Scientist: This site on a DUF1868 domain-containing protein from Marseilleviridae mixes exposed hydrophobic side chains with acidic and basic ones. How can a helical minibinder cover the greasy parts while satisfying the charges around them?

The target is: MMKISQDGIYQPFYGVTVLSKNLDKETFLIEEEIWKSSLSSAFSPLPFESYHMTVFDLVVPENSQTKEKFGNFLSQNRVLLNKIAQECQKEREFVARLKRIYWTKGTLGIELEPCFDRRIRERISKRAGIKDNLGYTFHMTLAYRYKDRVLSEQEIESLKKVIRRVFPSGFAKFERPKLHMFESMREFICCE

The starting binder is: SYREALRAARDPVDRFLVIREGRDEFRRRLGPRARKAGLTPREQEAILAQAGAYFRSGNADLDELLAFYARELRGYAREYRRARRRARRRRRR

A model of the two together, with the target as the first chain:
């Protein structure tokens, strides 16, 4: 099951993650810029309300990628998920420095350097019995790619200008880490 | 009501299942309207996701949110189409 189709439509993709939602208010301008520019011919913008930084990806149930099987997976892991949510409740909101805009074959985003207590990752890893397999490169995804093409300098420069307007201090604000569940890359549902 | 079900949810799993049910009803009610407004599948998904985000942000009464977004959906669709048309005219392929 792909995260996004060749037509730029986000597909069902089920999972559980710990993430922090972005709190900055003008991020709608970033989504608008991607929509109104030629970037939208290669990228499908995420809703600005969904912008976040992932703190710890939990187990993605490969054999649970239907609505019903995902529900069963959640019920089977209820106690663990409660414990993880309790760990998240000990945390605080934080800021992250914006490092650079990046793009890959899969995504367009902003690299981040967060100012938060990373020991929450160790506590979640221990409780879940999952090795922390995330690199220490944090980011905020703006869009998923559905067409492979070269980006022009003007496309990127226009986006950079909007990003500097939205984050004039060079920092973005984020909620404390919270447990989320999702059924597509477009929407992460806060479960706390 | 949705708000009552959400308050009664005792843990993350129950909370998610309540939110899923409300979101699914929201999408079921607004999806046909977005389609009749002539949006592409990508535009329909974007608007329904944004409307769903407002649903979760603290406006928990499903009927109130449905009435609000039914009214606003046409305006939002027009704005997206204008933005897309401008972008297409500027592109070279």
């Amino acid at each position: 099951m792909m995260k996004i189709s060749q037509d730029g439509i986000y597909q069902p993709f089920y999972g559980v993650t710990v993430l922090s939602k972005n709190l900055d208010k003008e991020t709608f301008l970033i989504e608008e810029e991607i929509w109104k520019s030629s970037l939208s011919s290669a990228f499908s913008p995420l809703p600005f309300e969904s912008y976040h930084m992932t703190v710890f990806d939990l187990v993605v149930p490969e054999n649970s990628q239907t609505k019903e099987k995902f529900g069963n997976f959640l019920s089977q892991n209820r106690v663990l998920l409660n414990k993880i949510a309790q760990e998240c409740q000990k945390e605080r909101e934080f800021v992250a420095r914006l490092k650079r805009i990046y793009w890959t074959k899969g995504t367009l985003g902003i690299e981040l350097e967060p100012c938060f207590d990373r020991r929450i990752r160790e506590r979640i890893s221990k409780r879940a019995g999952i090795k922390d397999n995330l690199g220490y490169t944090f980011h905020m995804t703006l869009a998923y790619r559905y067409k492979d093409r070269v980006l022009s300098e003007q496309e990127i420069e226009s986006l950079k200008k909007v990003i500097r307007r939205v984050f004039p201090s060079g920092f973005a604000k984020f909620e404390r880490p919270k447990l989320h569940m999702f059924e597509s890359m477009r929407e992460f549902i806060c479960c706390e | 009501s949705y708000r009552e079900a959400l308050r009664a949810a005792r843990d993350p799993v129950d909370r998610f299942l309540v939110i899923r049910e409300g979101r699914d009803e929201f999408r079921r009610r607004l999806g046909p309207r977005a389609r009749k407004a002539g949006l592409t599948p990508r535009e329909q998904e974007a608007i329904l996701a944004q409307a769903g985000a407002y649903f979760r942000s603290g406006n928990a009464d499903l009927d109130e949110l449905l009435a609000f977004y039914a009214r606003e959906l046409r305006g939002y669709a027009r704005e997206y189409r204008r933005a897309r048309r401008r972008a297409r005219r500027r592109r070279r392929r």

Colleague: Its second helix lies across a hydrophobic patch, while the third and fourth reach neighbouring surfaces. Every structure here, and every gain, loss or neutral effect, is computed rather than measured.

Scientist: Take Arg23 to Trp, Arg42 to Gln, Gln50 to Phe and Arg84 to Pro in the binder. Arg23 pairs with target Glu183 and Glu187, and Arg42 lies against target Gly8, Trp35 and Tyr146. The others are marginal.

Colleague: The set is predicted to be tolerated, so the starting binder remains the parent sequence, the best so far. The pose shifts and no new residue holds a steady contact, suggesting that those arginine interactions are dispensable.

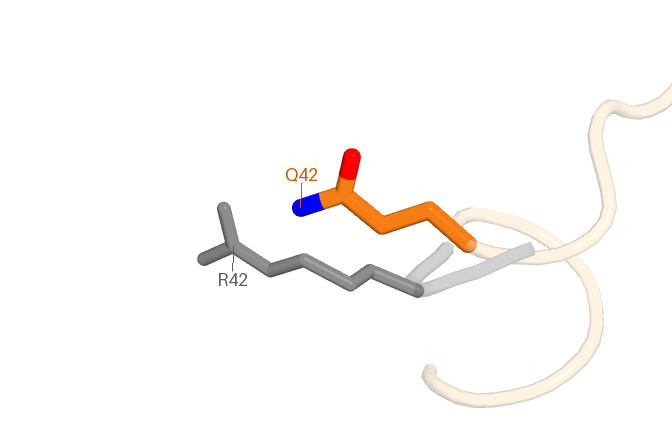
Arg42 to Gln, with the old binder laid onto the new pose and no target residue near enough to draw; close-ups show old side chains gray, new ones orange and target residues blue. Here and below, any dashes link polar atoms that lie close in one sampled model; a bond that most other predictions lack is treated as absent in the text.

Scientist: What about Glu45 to Gln with Gln50 to Arg? In helix 3, Glu45 touches target Tyr10 and Arg186, while Gln50 grazes target Glu49.

Colleague: No real change is predicted, and neither is kept. Gln45 adds a backbone hydrogen bond with target Arg186, and Arg50 pairs with target Glu31 and Glu49. Exposed salt bridges may barely repay the cost of displacing water.

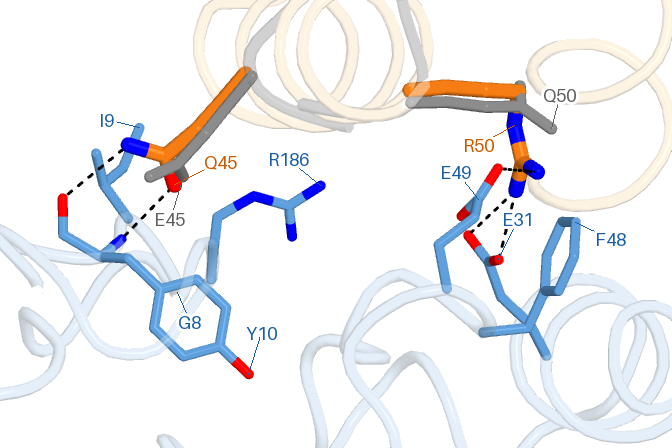
Glu45 to Gln and Gln50 to Arg, near target Tyr10, Glu31, Glu49 and Arg186.

Scientist: And Arg23 to His, altering that glutamate partner, with Tyr54 to Ser, where the tyrosine brushes target Glu49?

Colleague: The predicted effect is neutral, leaving the parent sequence in place. His23 hydrogen-bonds to target Glu187 and Ser54 has no lasting partner. The shifted pose brings binder arginines to target Glu31 and Glu32, perhaps compensating.

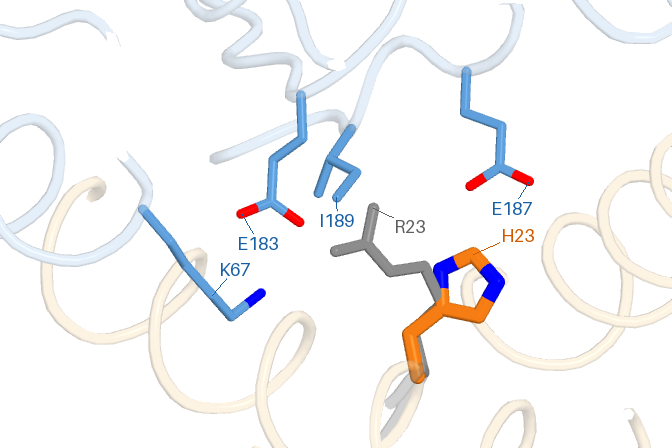
Arg23 to His, near target Lys67, Glu183 and Glu187.

Scientist: Consider Pro12 to Trp, Asp24 to Gln, Glu45 to Asp and Ala53 to His. Pro12, early in helix 2, nestles against target Asn82, Leu179 and Cys191. Asp24 pairs with target Lys67, Glu45 meets target Tyr10 and Arg186, and Ala53 is free.

Colleague: That brings a large predicted loss and is discarded. Trp12 still makes contacts, Gln24 hydrogen-bonds to Lys67, and Asp45 trades Tyr10 for a salt bridge with Arg186. Binder Arg56 loses target Glu187. Bulk at position 12 may disturb the helix's seating, but no mutation is isolated.

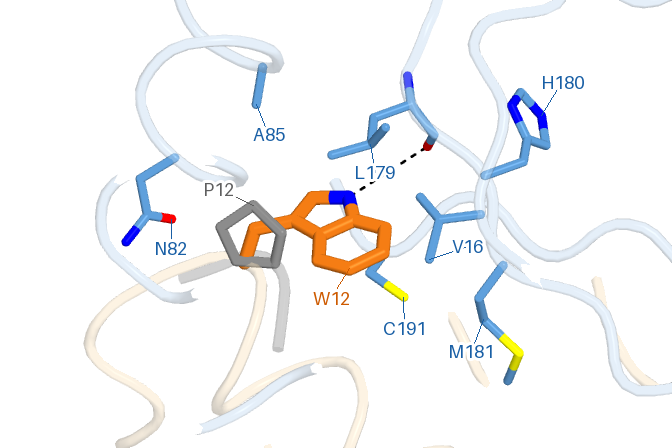
Pro12 to Trp, among target Asn82, Leu179, His180 and Cys191.

Scientist: Suppose Arg27 goes to Asn and Arg42 to Thr. Only Arg42 has steady partners, including target Trp35 and Tyr146.

Colleague: Predicted binding hardly moves, so both are dropped. Neither replacement engages the target, again implying that Arg42 contributes less than its contacts suggest.

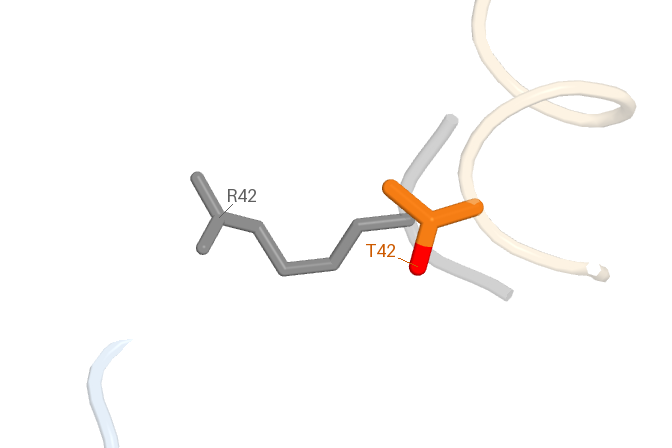
Arg42 to Thr, with the old binder laid onto the new pose and no target residue within drawing range.

Scientist: How about Asp24 to Asn, Ala46 to Asp, Tyr76 to Phe and Arg93 to His? Asp24 pairs with target Lys67, Ala46 has a backbone hydrogen bond with target Arg186, Tyr76 skims target Glu31, and Arg93 is free.

Colleague: They are predicted to be tolerated, though not retained. Asn24 only grazes Lys67, and Asp46 sits near the like charge of Glu31. Water probably screens charges at these edges.

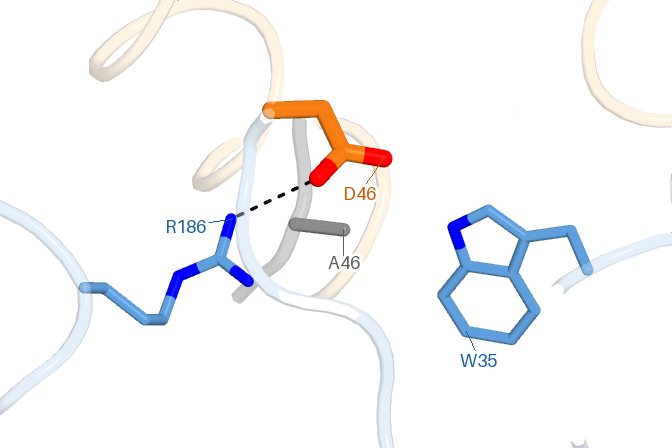
Ala46 to Asp, with target Trp35 and Arg186.

Scientist: Then Leu48 to Phe with Ala83 to Tyr? Leu48 has no steady partner, and Ala83, in helix 4, rests on target Lys36.

Colleague: This mutant is a better predicted binder and becomes the parent sequence. The pose shifts, yet neither ring holds a steady target contact, so the contacts leave the gain unexplained.

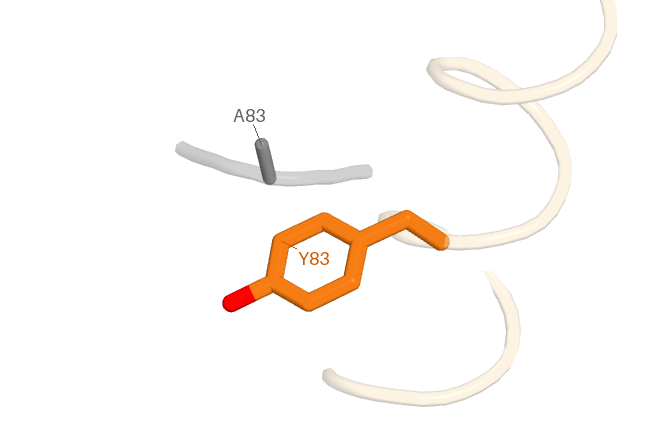
Ala83 to Tyr, with the old binder laid onto the new pose and no target residue close enough to show.

Scientist: What of Asp11 to Arg and Arg20 to Phe? Asp11, just before helix 2, pairs with target Arg78. Arg20 pairs with target Glu183 and hydrogen-bonds to the backbone of target Lys67.

Colleague: They are predicted to be severely damaging and are rejected. No reliable binding position emerges. Arg11 would face another positive charge, and Phe20 cannot make arginine's polar bonds; either could be responsible.

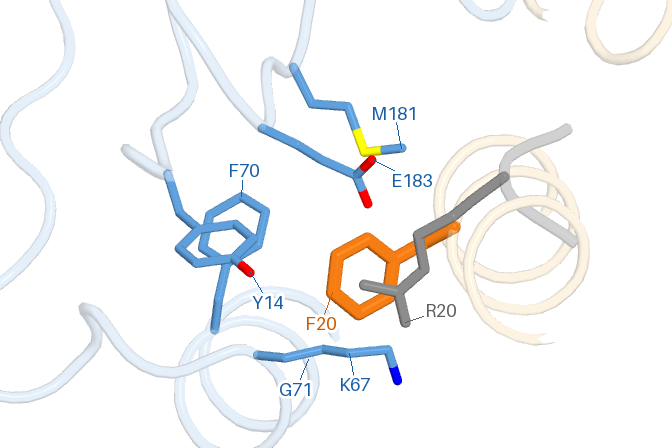
Arg20 to Phe, near target Lys67, Phe70 and Glu183.

Scientist: Try Arg42 to Lys and Gly52 to Gln. In this parent sequence Arg42 rests on target Trp35, and Gly52 just reaches target Glu187.

Colleague: Neither a gain nor a loss is predicted, and the parent sequence stands. Lys42 keeps Trp35 and Gln52 leans on Glu187, but a few contacts fade elsewhere, possibly offsetting that.

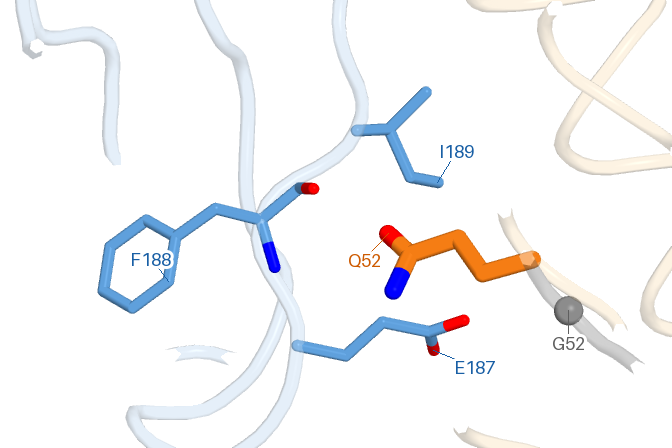
Gly52 to Gln, beside target Glu187, Phe188 and Ile189.

Scientist: Now Pro12 to Tyr, Val13 to Asn, Arg23 to Pro and Gln50 to Tyr. Pro12 sits on target Leu179 and Cys191, and Val13 on target Leu74 and Arg78. Arg23 has its glutamate partners, and Gln50 grazes target Glu49.

Colleague: This is a far poorer predicted binder, with no trustworthy pose, and is set aside. Plausible causes include another bulky ring at 12, a polar group against Leu74, and a proline interrupting helix 2.

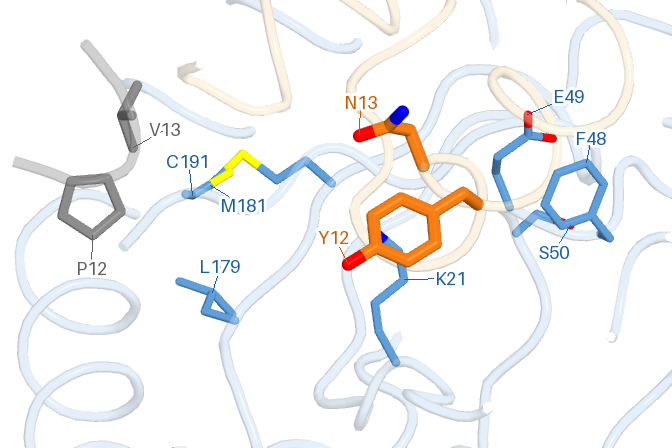
Pro12 to Tyr and Val13 to Asn, laid onto the earlier design's pose, with target Leu179, Met181 and Cys191.

Scientist: And Arg15 to Leu, Phe16 to Trp, Ile19 to Arg and Arg23 to Lys? Along helix 2, Arg15 touches target Cys191 and Glu192, and Phe16 sits among target Phe70, Leu74, Met181 and Ile189. Ile19 also covers Ile189, and Arg23 meets the glutamates.

Colleague: Together they are predicted to destabilize the complex greatly, so none survives. Most contacts persist in a shifted pose, which makes the cause uncertain. Trp16 may be too large, or Arg19 may put charge on a hydrophobic surface.

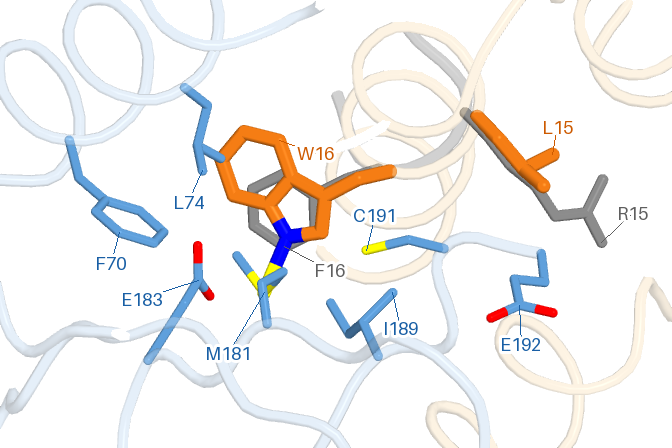
Phe16 to Trp and Arg15 to Leu, with target Phe70, Leu74, Met181, Cys191 and Glu192.

Scientist: What happens with Asp14 to Trp and Arg56 to Gln? Asp14 pairs with target Arg78. Arg56, in helix 3, pairs with target Glu187 but lies near target Lys21.

Colleague: There is a predicted gain, and both enter the parent sequence. Trp14 only brushes Arg78, while Gln56 hydrogen-bonds to Lys21 and the backbone of target Phe188 and Cys190. An amide can donate and accept hydrogen bonds without repelling lysine, which may help, though Trp14 could contribute too.

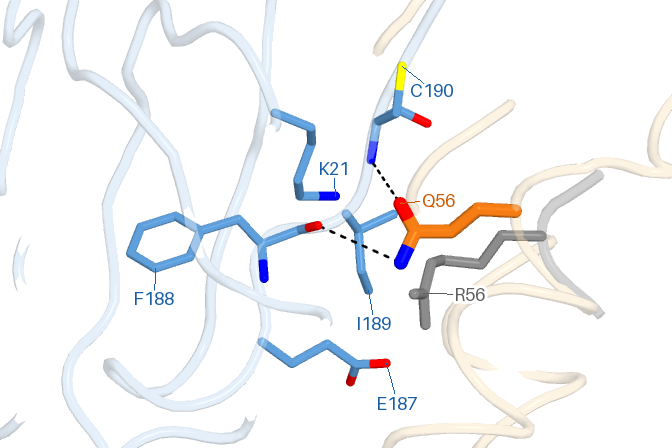
Arg56 to Gln, near target Lys21, Phe188, Ile189 and Cys190.

Scientist: Take Glu45 to Gln, Ala53 to Gln, Tyr80 to Phe and Arg86 to Ala. Glu45 now pairs with target Arg186; the rest lack steady partners.

Colleague: The combination is predicted to be advantageous and is carried forward. In a shifted pose, Gln45 hydrogen-bonds with target Tyr10 and Arg186 through backbone groups, and Gln53 bonds to target Lys21. Phe80 meets target Trp35, and Ala86 meets target Lys36, where arginine might be repelled. Gln45 appeared earlier in a neutral mutant, so the benefit may need the other mutations.

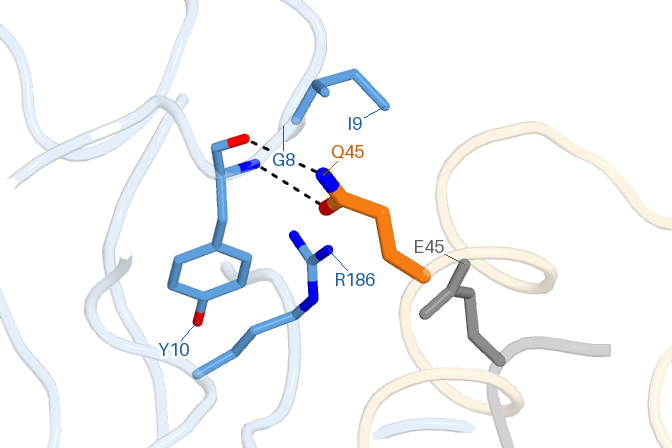
Glu45 to Gln, beside target Gly8, Ile9, Tyr10 and Arg186.

Scientist: And Arg23 to Ala with Arg27 to Gln? Both arginines now pair with target Glu187, and Arg23 also with target Glu183.

Colleague: Predicted binding is essentially unchanged, and the parent sequence stays. Ala23 loses contact and Gln27 skims target Arg186. Each arginine also had a positive neighbour on the target, so attraction and repulsion may have roughly cancelled.

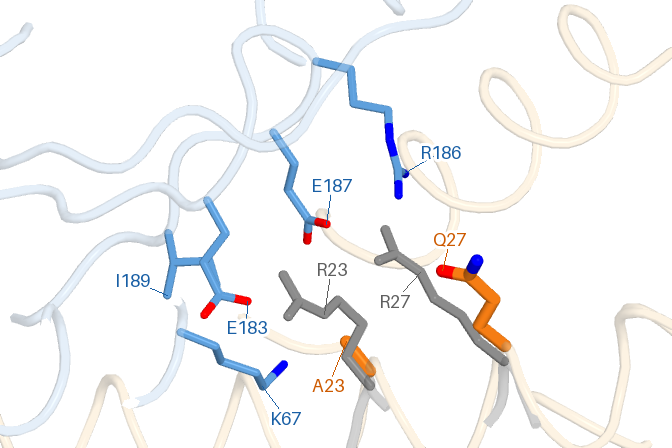
Arg23 to Ala and Arg27 to Gln, near target Lys67, Glu183, Arg186 and Glu187.

Scientist: What about Phe16 to Lys and Glu43 to His? Phe16 fills the hydrophobic patch, and Glu43 rests on target Trp35.

Colleague: The predicted loss is large, and both are rejected. The binder adopts a different pose, with Lys16 disengaged and His43 against target Ile9. The cost of burying a charge probably explains it, although His43 is not tested alone.

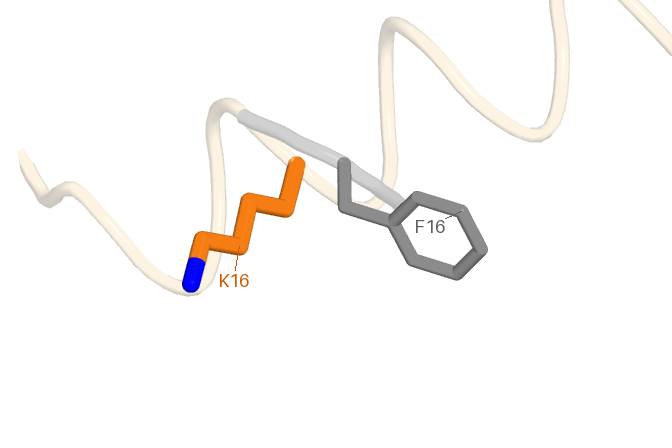
Phe16 to Lys, with the old binder laid onto the new pose and no target residue near enough to appear.

Scientist: Which design comes out best, then?

Colleague: The one combining Phe48, Tyr83, Trp14, Gln56, Gln45, Gln53, Phe80 and Ala86. It is a far better predicted binder than the start, with a confidently modelled interface in which Tyr83 now meets target Glu32, Trp35 and Lys36.

Its sequence is: SYREALRAARDPVWRFLVIREGRDEFRRRLGPRARKAGLTPREQQAIFAQAGQYFQSGNADLDELLAFYARELRGYAREFRRYRRAARRRRRR

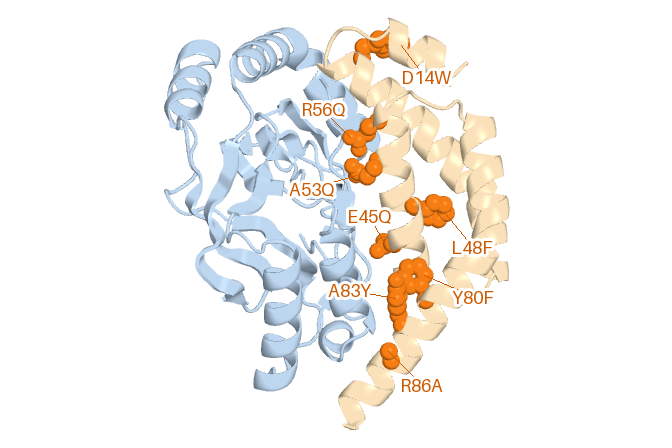
The final complex, with the target pale blue, the binder pale orange and side chains differing from the start as orange spheres.

Scientist: So what does this target want from a binder?

Colleague: The predictions favor a compact hydrophobic face on helix 2: Phe16 against target Phe70, Leu74 and Met181, flanked by Pro12, Val13 and Ile19. Beside it they favor keeping Asp11 opposite target Arg78 and Arg20 opposite target Glu183. Glutamines at binder positions 45, 53 and 56 suit the target's backbone groups and Lys21, while aromatics at 80 and 83 cover target Trp35. Binder positions 23, 27 and 42 accept varied side chains. The mutations to avoid, each seen only alongside others, are bulky rings at 12, tryptophan or lysine at 16, polar or charged groups at 13 and 19, proline within helix 2, and charge reversal at 11 or charge removal at 20.